The target is a ribbon-helix-helix protein of the CopG family.

Target sequence: MGNKVKTYAVRLLPEIAEFYDQLAESEGIRTSKLFSKILSNHFQSNAVTQQANRIENLVDRLEQRLDDFELKNSLSEKYYEDFSTTYMMLVWLMMKNDATRDEIRSMQSKGTLYAERNFSKQD

Starting minibinder: MTAEELRRRLEEAARRNPNFTILDSFDVLIDAIDEILREGPPNPALAIHRVMQATLSFILDHFFS

Predicted starting complex, target first:
Amino acid sequence: MGNKVKTYAVRLLPEIAEFYDQLAESEGIRTSKLFSKILSNHFQSNAVTQQANRIENLVDRLEQRLDDFELKNSLSEKYYEDFSTTYMMLVWLMMKNDATRDEIRSMQSKGTLYAERNFSKQD
Amino acid sequence: MTAEELRRRLEEAARRNPNFTILDSFDVLIDAIDEILREGPPNPALAIHRVMQATLSFILDHFFS
Repeated sequence: MGNKVKTYAVRLLPEIAEFYDQLAESEGIRTSKLFSKILSNHFQSNAVTQQANRIENLVDRLEQRLDDFELKNSLSEKYYEDFSTTYMMLVWLMMKNDATRDEIRSMQSKGTLYAERNFSKQD
Repeated sequence: MTAEELRRRLEEAARRNPNFTILDSFDVLIDAIDEILREGPPNPALAIHRVMQATLSFILDHFFS
């Protein structure tokens, strides 16, 4: 039971090694544990940045395709609100990444209620 | 490229990759939009709207059901 853990050996310049040995001592932990902590924090920060960059890239690519052909002007009025709702839901779900089922139902109900007020619901 | 074909591709991609994510769904959608634009159907805006609806439906079913 448990995850595989890989170990790597690294060679450090003496002044760098001394700095981190002193830092680990001041924090009351072993130097190897300090490195694990630093690398884990860097990984989490980098993963968050990579996710944000991927989201921005996907949004830009989708918007470019929709804008290049003036798709809003090409849809009939009866599809307009459904298209806007679908697009907003897709982008919101892409960005939110932790939406709850109740939040999903709330967003869907707002879109459905708006369409019922203003346009016939599409089959 | 149709909404039904897009749904099939999404389901296949999710079966092949147990770590398939919402963002991966968007890669599949963008490819489908590019196919529609290359095919040049009579109403490309409606075709694109339909595949976007199918993608949203898949995401809700697969990730939030």

All structures and outcomes here are computed predictions, and none has been tested experimentally.

## Mutant 1

In the starting binder, our first baseline, Leu46 rests on target Tyr79, Ile48 grazes target Leu66, and Phe64 lies against target Leu93, Ala99 and Ile104. What does Leu46His + Ile48Val + Phe64Leu do?

The mutant is predicted to bind more weakly. It cannot be placed reliably, so its contacts are unknown. Each swap gives up nonpolar surface, a plausible cost, but none can be blamed individually.

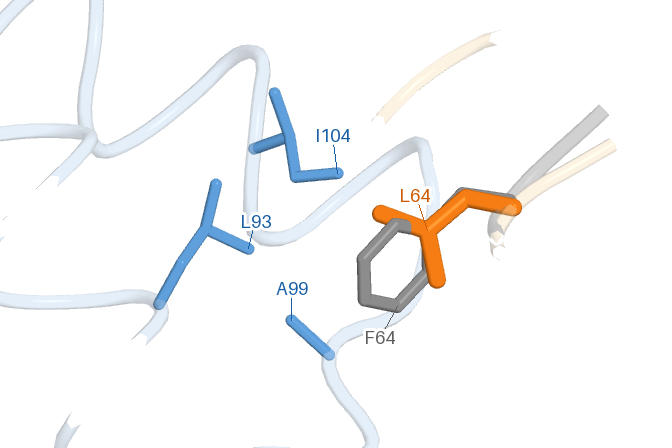
Phe64Leu beside target Leu93, Ala99 and Ile104, with the old side chain gray, the new one orange and target residues blue. In every panel, a dashed line is a polar contact in that particular model; the description keeps to bonds found in a majority of the models.

## Mutant 2

Binder Asn43 sits in a loop, without lasting target contact. Does Asn43Met matter?

It does: predicted binding is worse, and no dependable complex emerges. Contacts do not explain this, though asparagine just before a helix often caps it, which methionine does poorly.

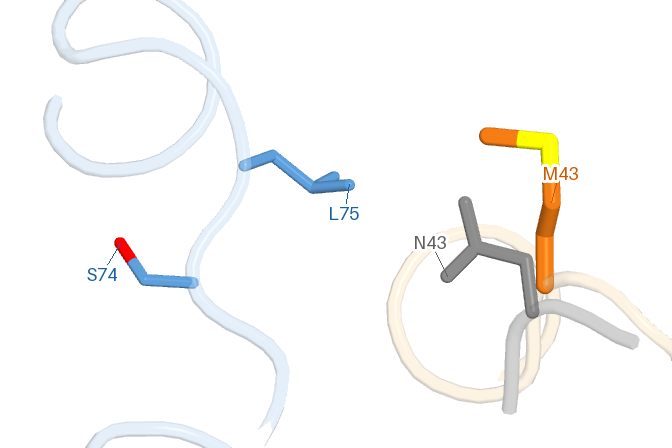
Asn43Met with target Ser74 and Leu75.

## Mutant 3

On binder helix 2, Leu23 touches target Arg54, Ile55, Leu58 and Met94, while Asp24 forms a salt bridge with that arginine. How does Leu23Asn + Asp24Val fare?

It is a far poorer predicted binder, with no clear placement. Making a hydrophobic contact polar and removing a charge pair could both contribute.

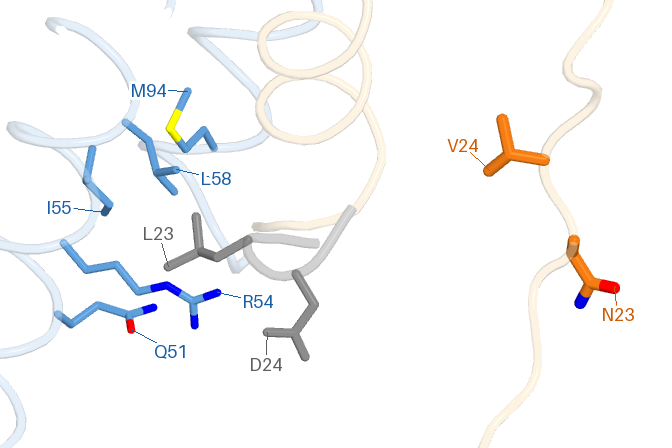
Leu23Asn + Asp24Val laid onto the baseline's pose, near target Arg54, Ile55, Leu58 and Met94.

## Mutant 4

Ala45, early in binder helix 3, sits against target Leu75. What follows from Ala45Gln?

The mutant is predicted to bind worse. Its position on the target is uncertain, but a longer, polar side chain may fit badly where a methyl group met leucine.

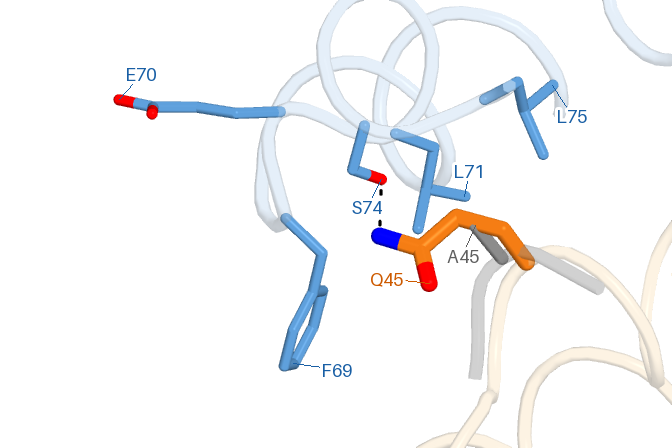
Ala45Gln near target Phe69, Ser74 and Leu75.

## Mutant 5

Ile33 on binder helix 2 leans on target Arg65. How does Ile33Asp compare?

Predicted binding is much weaker, and the complex is left unresolved. An acid might seem to suit arginine, but isoleucine probably covers its nonpolar stem, where burying a charge would be costly.

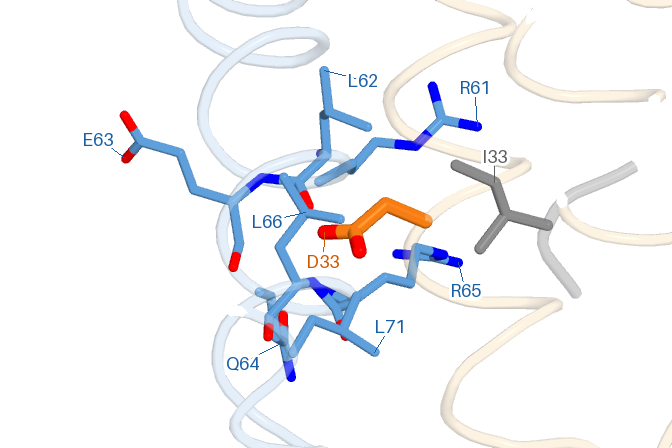
Ile33Asp laid onto the baseline's pose, near target Leu62, Arg65 and Leu66.

## Mutant 6

The binder's loop residue Asn43 has no regular partner, while on helix 3 Leu46 contacts target Tyr79 and Arg50 brushes it. What comes of Asn43Tyr + Leu46Met + Arg50Met?

This is a poorer predicted binder, with no trustworthy contacts to inspect. Losing Asn43 may again disturb the start of the helix, although the other swaps could also be responsible.

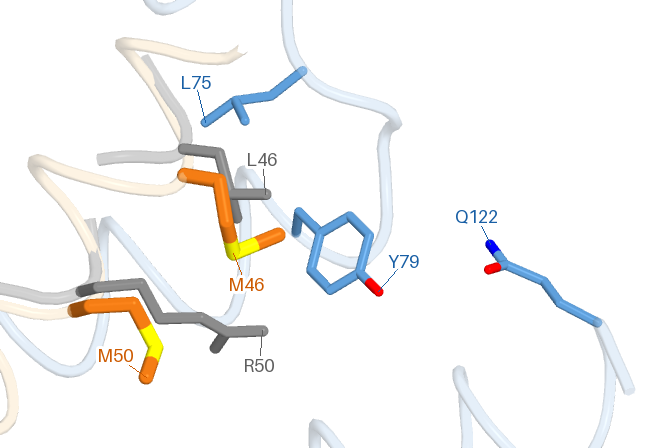
Leu46Met + Arg50Met near target Leu75 and Tyr79.

## Mutant 7

On binder helix 2, Asp27 pairs with target Arg54 and Arg61, and Leu37 touches target Arg65. On helix 3, Phe64 meets target Leu93, Ala99 and Ile104. What does Asp27Glu + Leu37Lys + Phe64Tyr do?

It is predicted to bind more tightly and becomes the baseline. Glu27 keeps both salt bridges and reaches target Leu58, Lys37 pairs with target Asp68 and lies on Phe69, and Tyr64 retains the old ring's contacts. Binder Phe26 also gains target Leu62, while Leu23 loses a backbone hydrogen bond to target Arg54. The added charge pair and glutamate's reach are plausible reasons, but the credit cannot be divided.

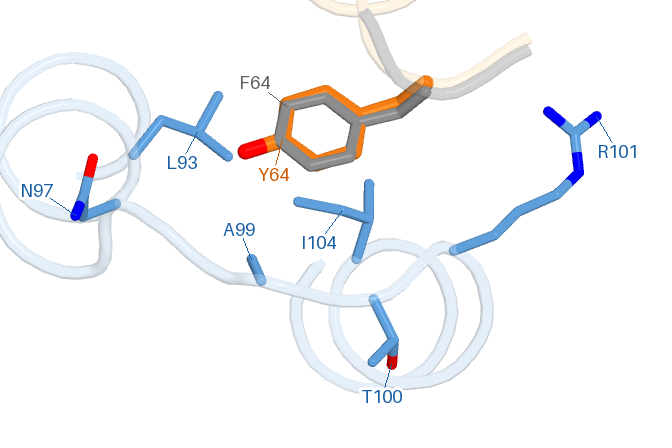
Phe64Tyr among target Leu93, Ala99, Arg101 and Ile104.

## Mutant 8

Binder Leu23 nestles among target Arg54, Ile55, Leu58 and Met94, and Ala45 meets target Leu75. What happens with Leu23Val + Ala45Ile, which keeps both nonpolar?

The pair is predicted to bind far worse and finds no convincing fit. Shape may be the trouble: valine has less reach than leucine, and isoleucine needs more room than alanine.

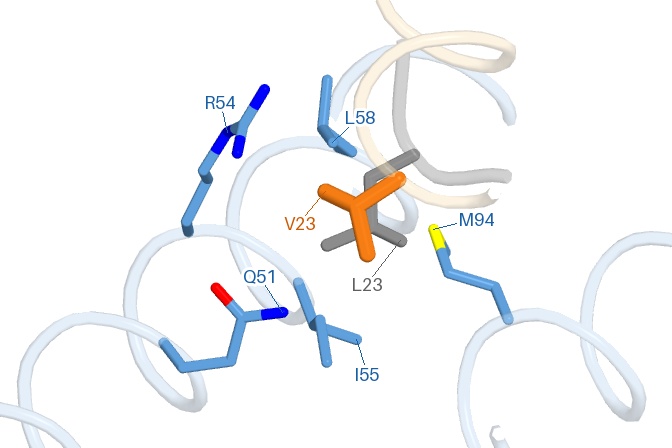
Leu23Val beside target Arg54, Ile55, Leu58 and Met94.

## Mutant 9

Binder Glu27 bridges target Arg54 and Arg61, while Leu60 on helix 3 touches target Ile104. How does Glu27Lys + Leu60Ile fare?

Predicted binding weakens sharply, leaving no reliable arrangement. Repulsion between lysine and the two arginines is the likeliest cause, though Leu60Ile is not tested separately.

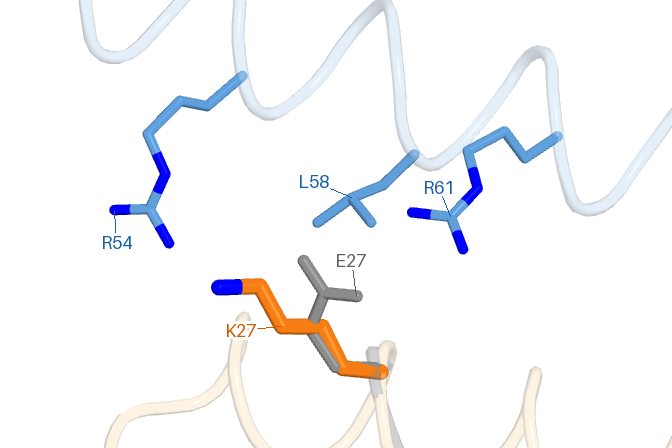
Glu27Lys with target Arg54, Leu58 and Arg61.

## Mutant 10

Ile30 on binder helix 2 lies against target Arg61 and Arg65. On helix 3, Gln53 touches target Thr86, and Ile59 skims target Leu90 and Leu93. What results from Ile30Ala + Gln53Tyr + Ile59Val?

The result is a much poorer predicted binder whose docking is uncertain. Trimming two isoleucines may leave gaps, and tyrosine may crowd the interface.

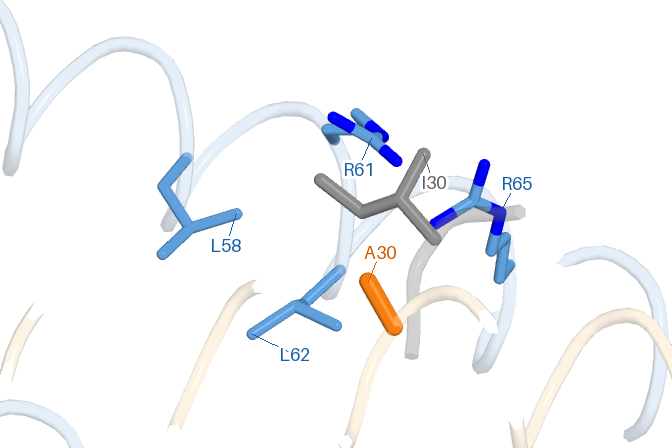
Ile30Ala near target Leu58, Arg61, Leu62 and Arg65.

## Mutant 11

His49 on binder helix 3 sits among target Tyr79, Asp82 and Phe83. What does His49Leu do?

This mutant is predicted to bind better and takes over as the baseline. Leu49 keeps the same neighbours, and probably suits the two aromatic rings better than polar histidine does. Elsewhere, binder Met52 gains target Thr86, Phe26 loses target Leu62, and Ser65 loses its backbone hydrogen bond to target Arg101.

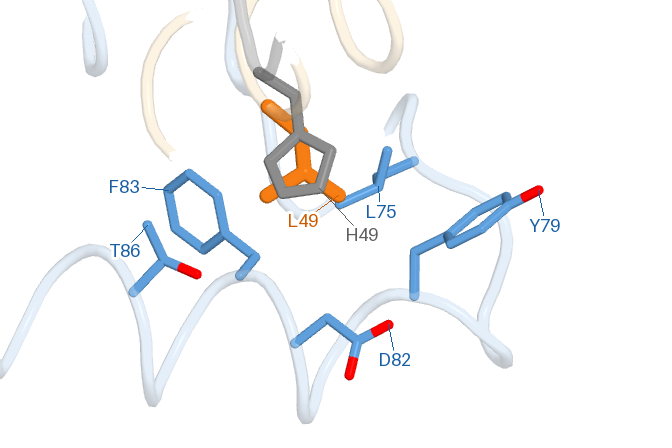
His49Leu among target Tyr79, Asp82 and Phe83.

## Mutant 12

Phe26 on binder helix 2 contacts target Leu58, Leu90 and Met94, and Ile48 on helix 3 now rests on target Phe69. What is the effect of Phe26Ile + Ile48Val?

Tighter binding is predicted, so both swaps join the baseline. The smaller side chains keep those partners, while binder Ile22 gains target Leu93 and Met94, and Ile30 gains target Leu62. Less bulk may let helix 2 settle closer, though neither swap is isolated.

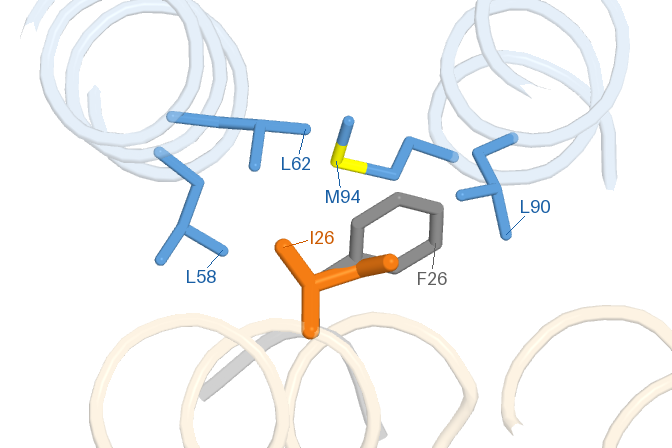
Phe26Ile among target Leu58, Leu62, Leu90 and Met94.

## Mutant 13

Binder Ile22 now touches target Leu93 and Met94, Asp24 pairs with target Arg54, and Ile59 only just reaches target Leu90 and Leu93. How does Ile22Met + Asp24Tyr + Ile59Phe compare?

It is predicted to bind far more weakly. Binder Phe59 and Thr55 both press on target Leu90, but Met22 merely grazes target Leu93 and Tyr24 has no stable partner. The lost salt bridge and looser packing on helix 2 apparently outweigh the gains.

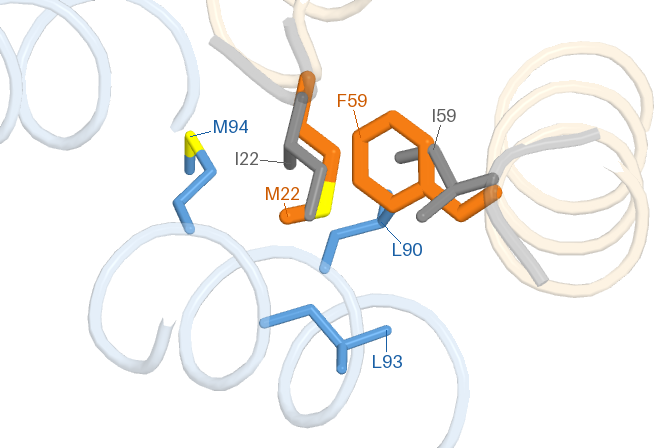
Ile22Met + Ile59Phe near target Leu90, Leu93 and Met94.

## Mutant 14

Binder Ile26 meets target Leu58, Leu90 and Met94. On helix 3, Pro44 touches target Phe69, and Leu49 contacts target Tyr79, Asp82 and Phe83. What about Ile26Val + Pro44Ala + Leu49Phe?

Predicted binding is about the same, and the baseline stays. Val26 no longer reaches target Leu90, while Ala44 and Phe49 keep the earlier partners. These sites may tolerate several nonpolar shapes, or gains and losses may cancel.

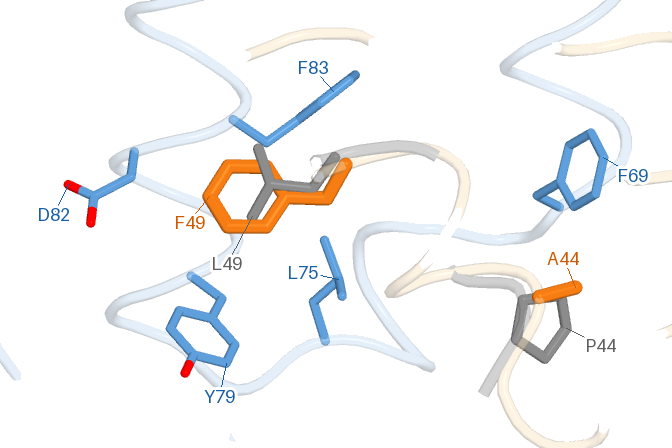
Pro44Ala + Leu49Phe with target Phe69, Tyr79, Asp82 and Phe83.

## Mutant 15

Met52 on binder helix 3 reaches among target Leu66, Phe83, Thr86, Tyr87 and Leu90. What does the similarly sized swap Met52Gln do?

It makes a far poorer predicted binder. Gln52 retains only target Leu66 and Leu90. A polar amide probably gives up water without finding compensation in this largely hydrophobic pocket.

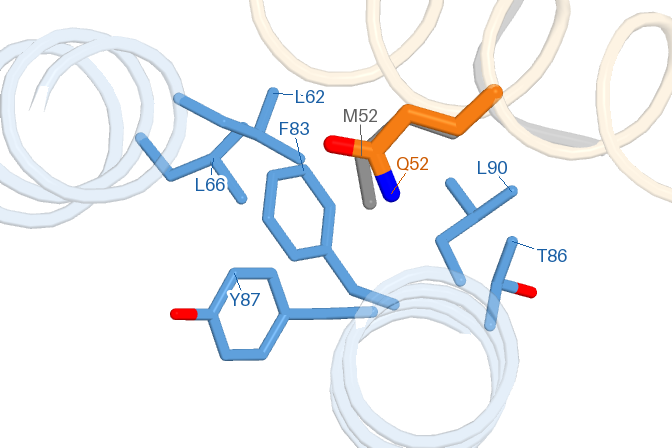
Met52Gln among target Leu66, Phe83, Thr86, Tyr87 and Leu90.

## Mutant 16

Binder Ile33 now lies against both Arg65 and Phe69 of the target. How does Ile33Asn fare?

The mutant is predicted to bind worse. Asn33 keeps target Arg65 but loses Phe69. Together with the larger penalty for aspartate on an earlier baseline, this suggests that the position needs nonpolar surface.

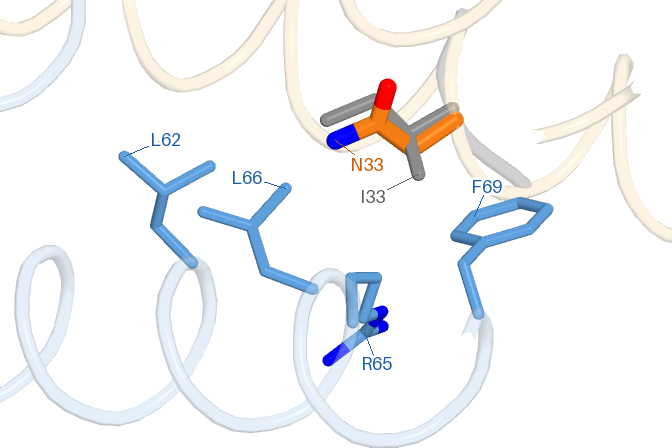
Ile33Asn near target Leu62, Arg65, Leu66 and Phe69.

## What the predictions favor

The best design is mutant 12, predicted to bind far better than the start. It carries Phe26Ile + Asp27Glu + Leu37Lys + Ile48Val + His49Leu + Phe64Tyr.

Final sequence: MTAEELRRRLEEAARRNPNFTILDSIEVLIDAIDEIKREGPPNPALAVLRVMQATLSFILDHFYS

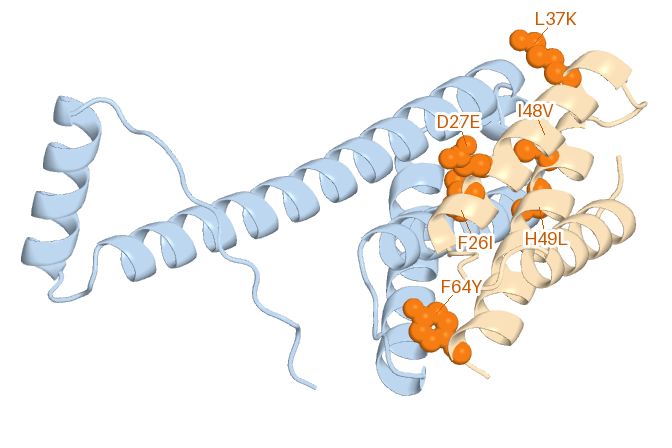
The final complex, with the target pale blue, the binder pale orange and side chains that differ from the start as orange spheres.

The predictions favor a hydrophobic face across binder helices 2 and 3. Aliphatic side chains at 22, 23 and 26 cover the patch around target Leu58 and Met94, and isoleucines at 30 and 33 lie along target Arg65. A nonpolar residue at 49 meets target Tyr79 and Phe83, and methionine at 52 fills the adjoining pocket. Binder Leu56, Leu60 and an aromatic residue at 64 extend this face.

Beside it, the favored charges complement the target: acids at binder 24 and 27 for Arg54, an acid at 34 for Arg65, and lysine at 37 for Asp68.

The predictions argue against polar swaps at binder 33 and 52, glutamine in place of the small Ala45, and replacing Asn43. On the less certain evidence of combined swaps, they also disfavor shortening Leu23 or Ile30, removing the acid at 24, and putting a positive charge at 27.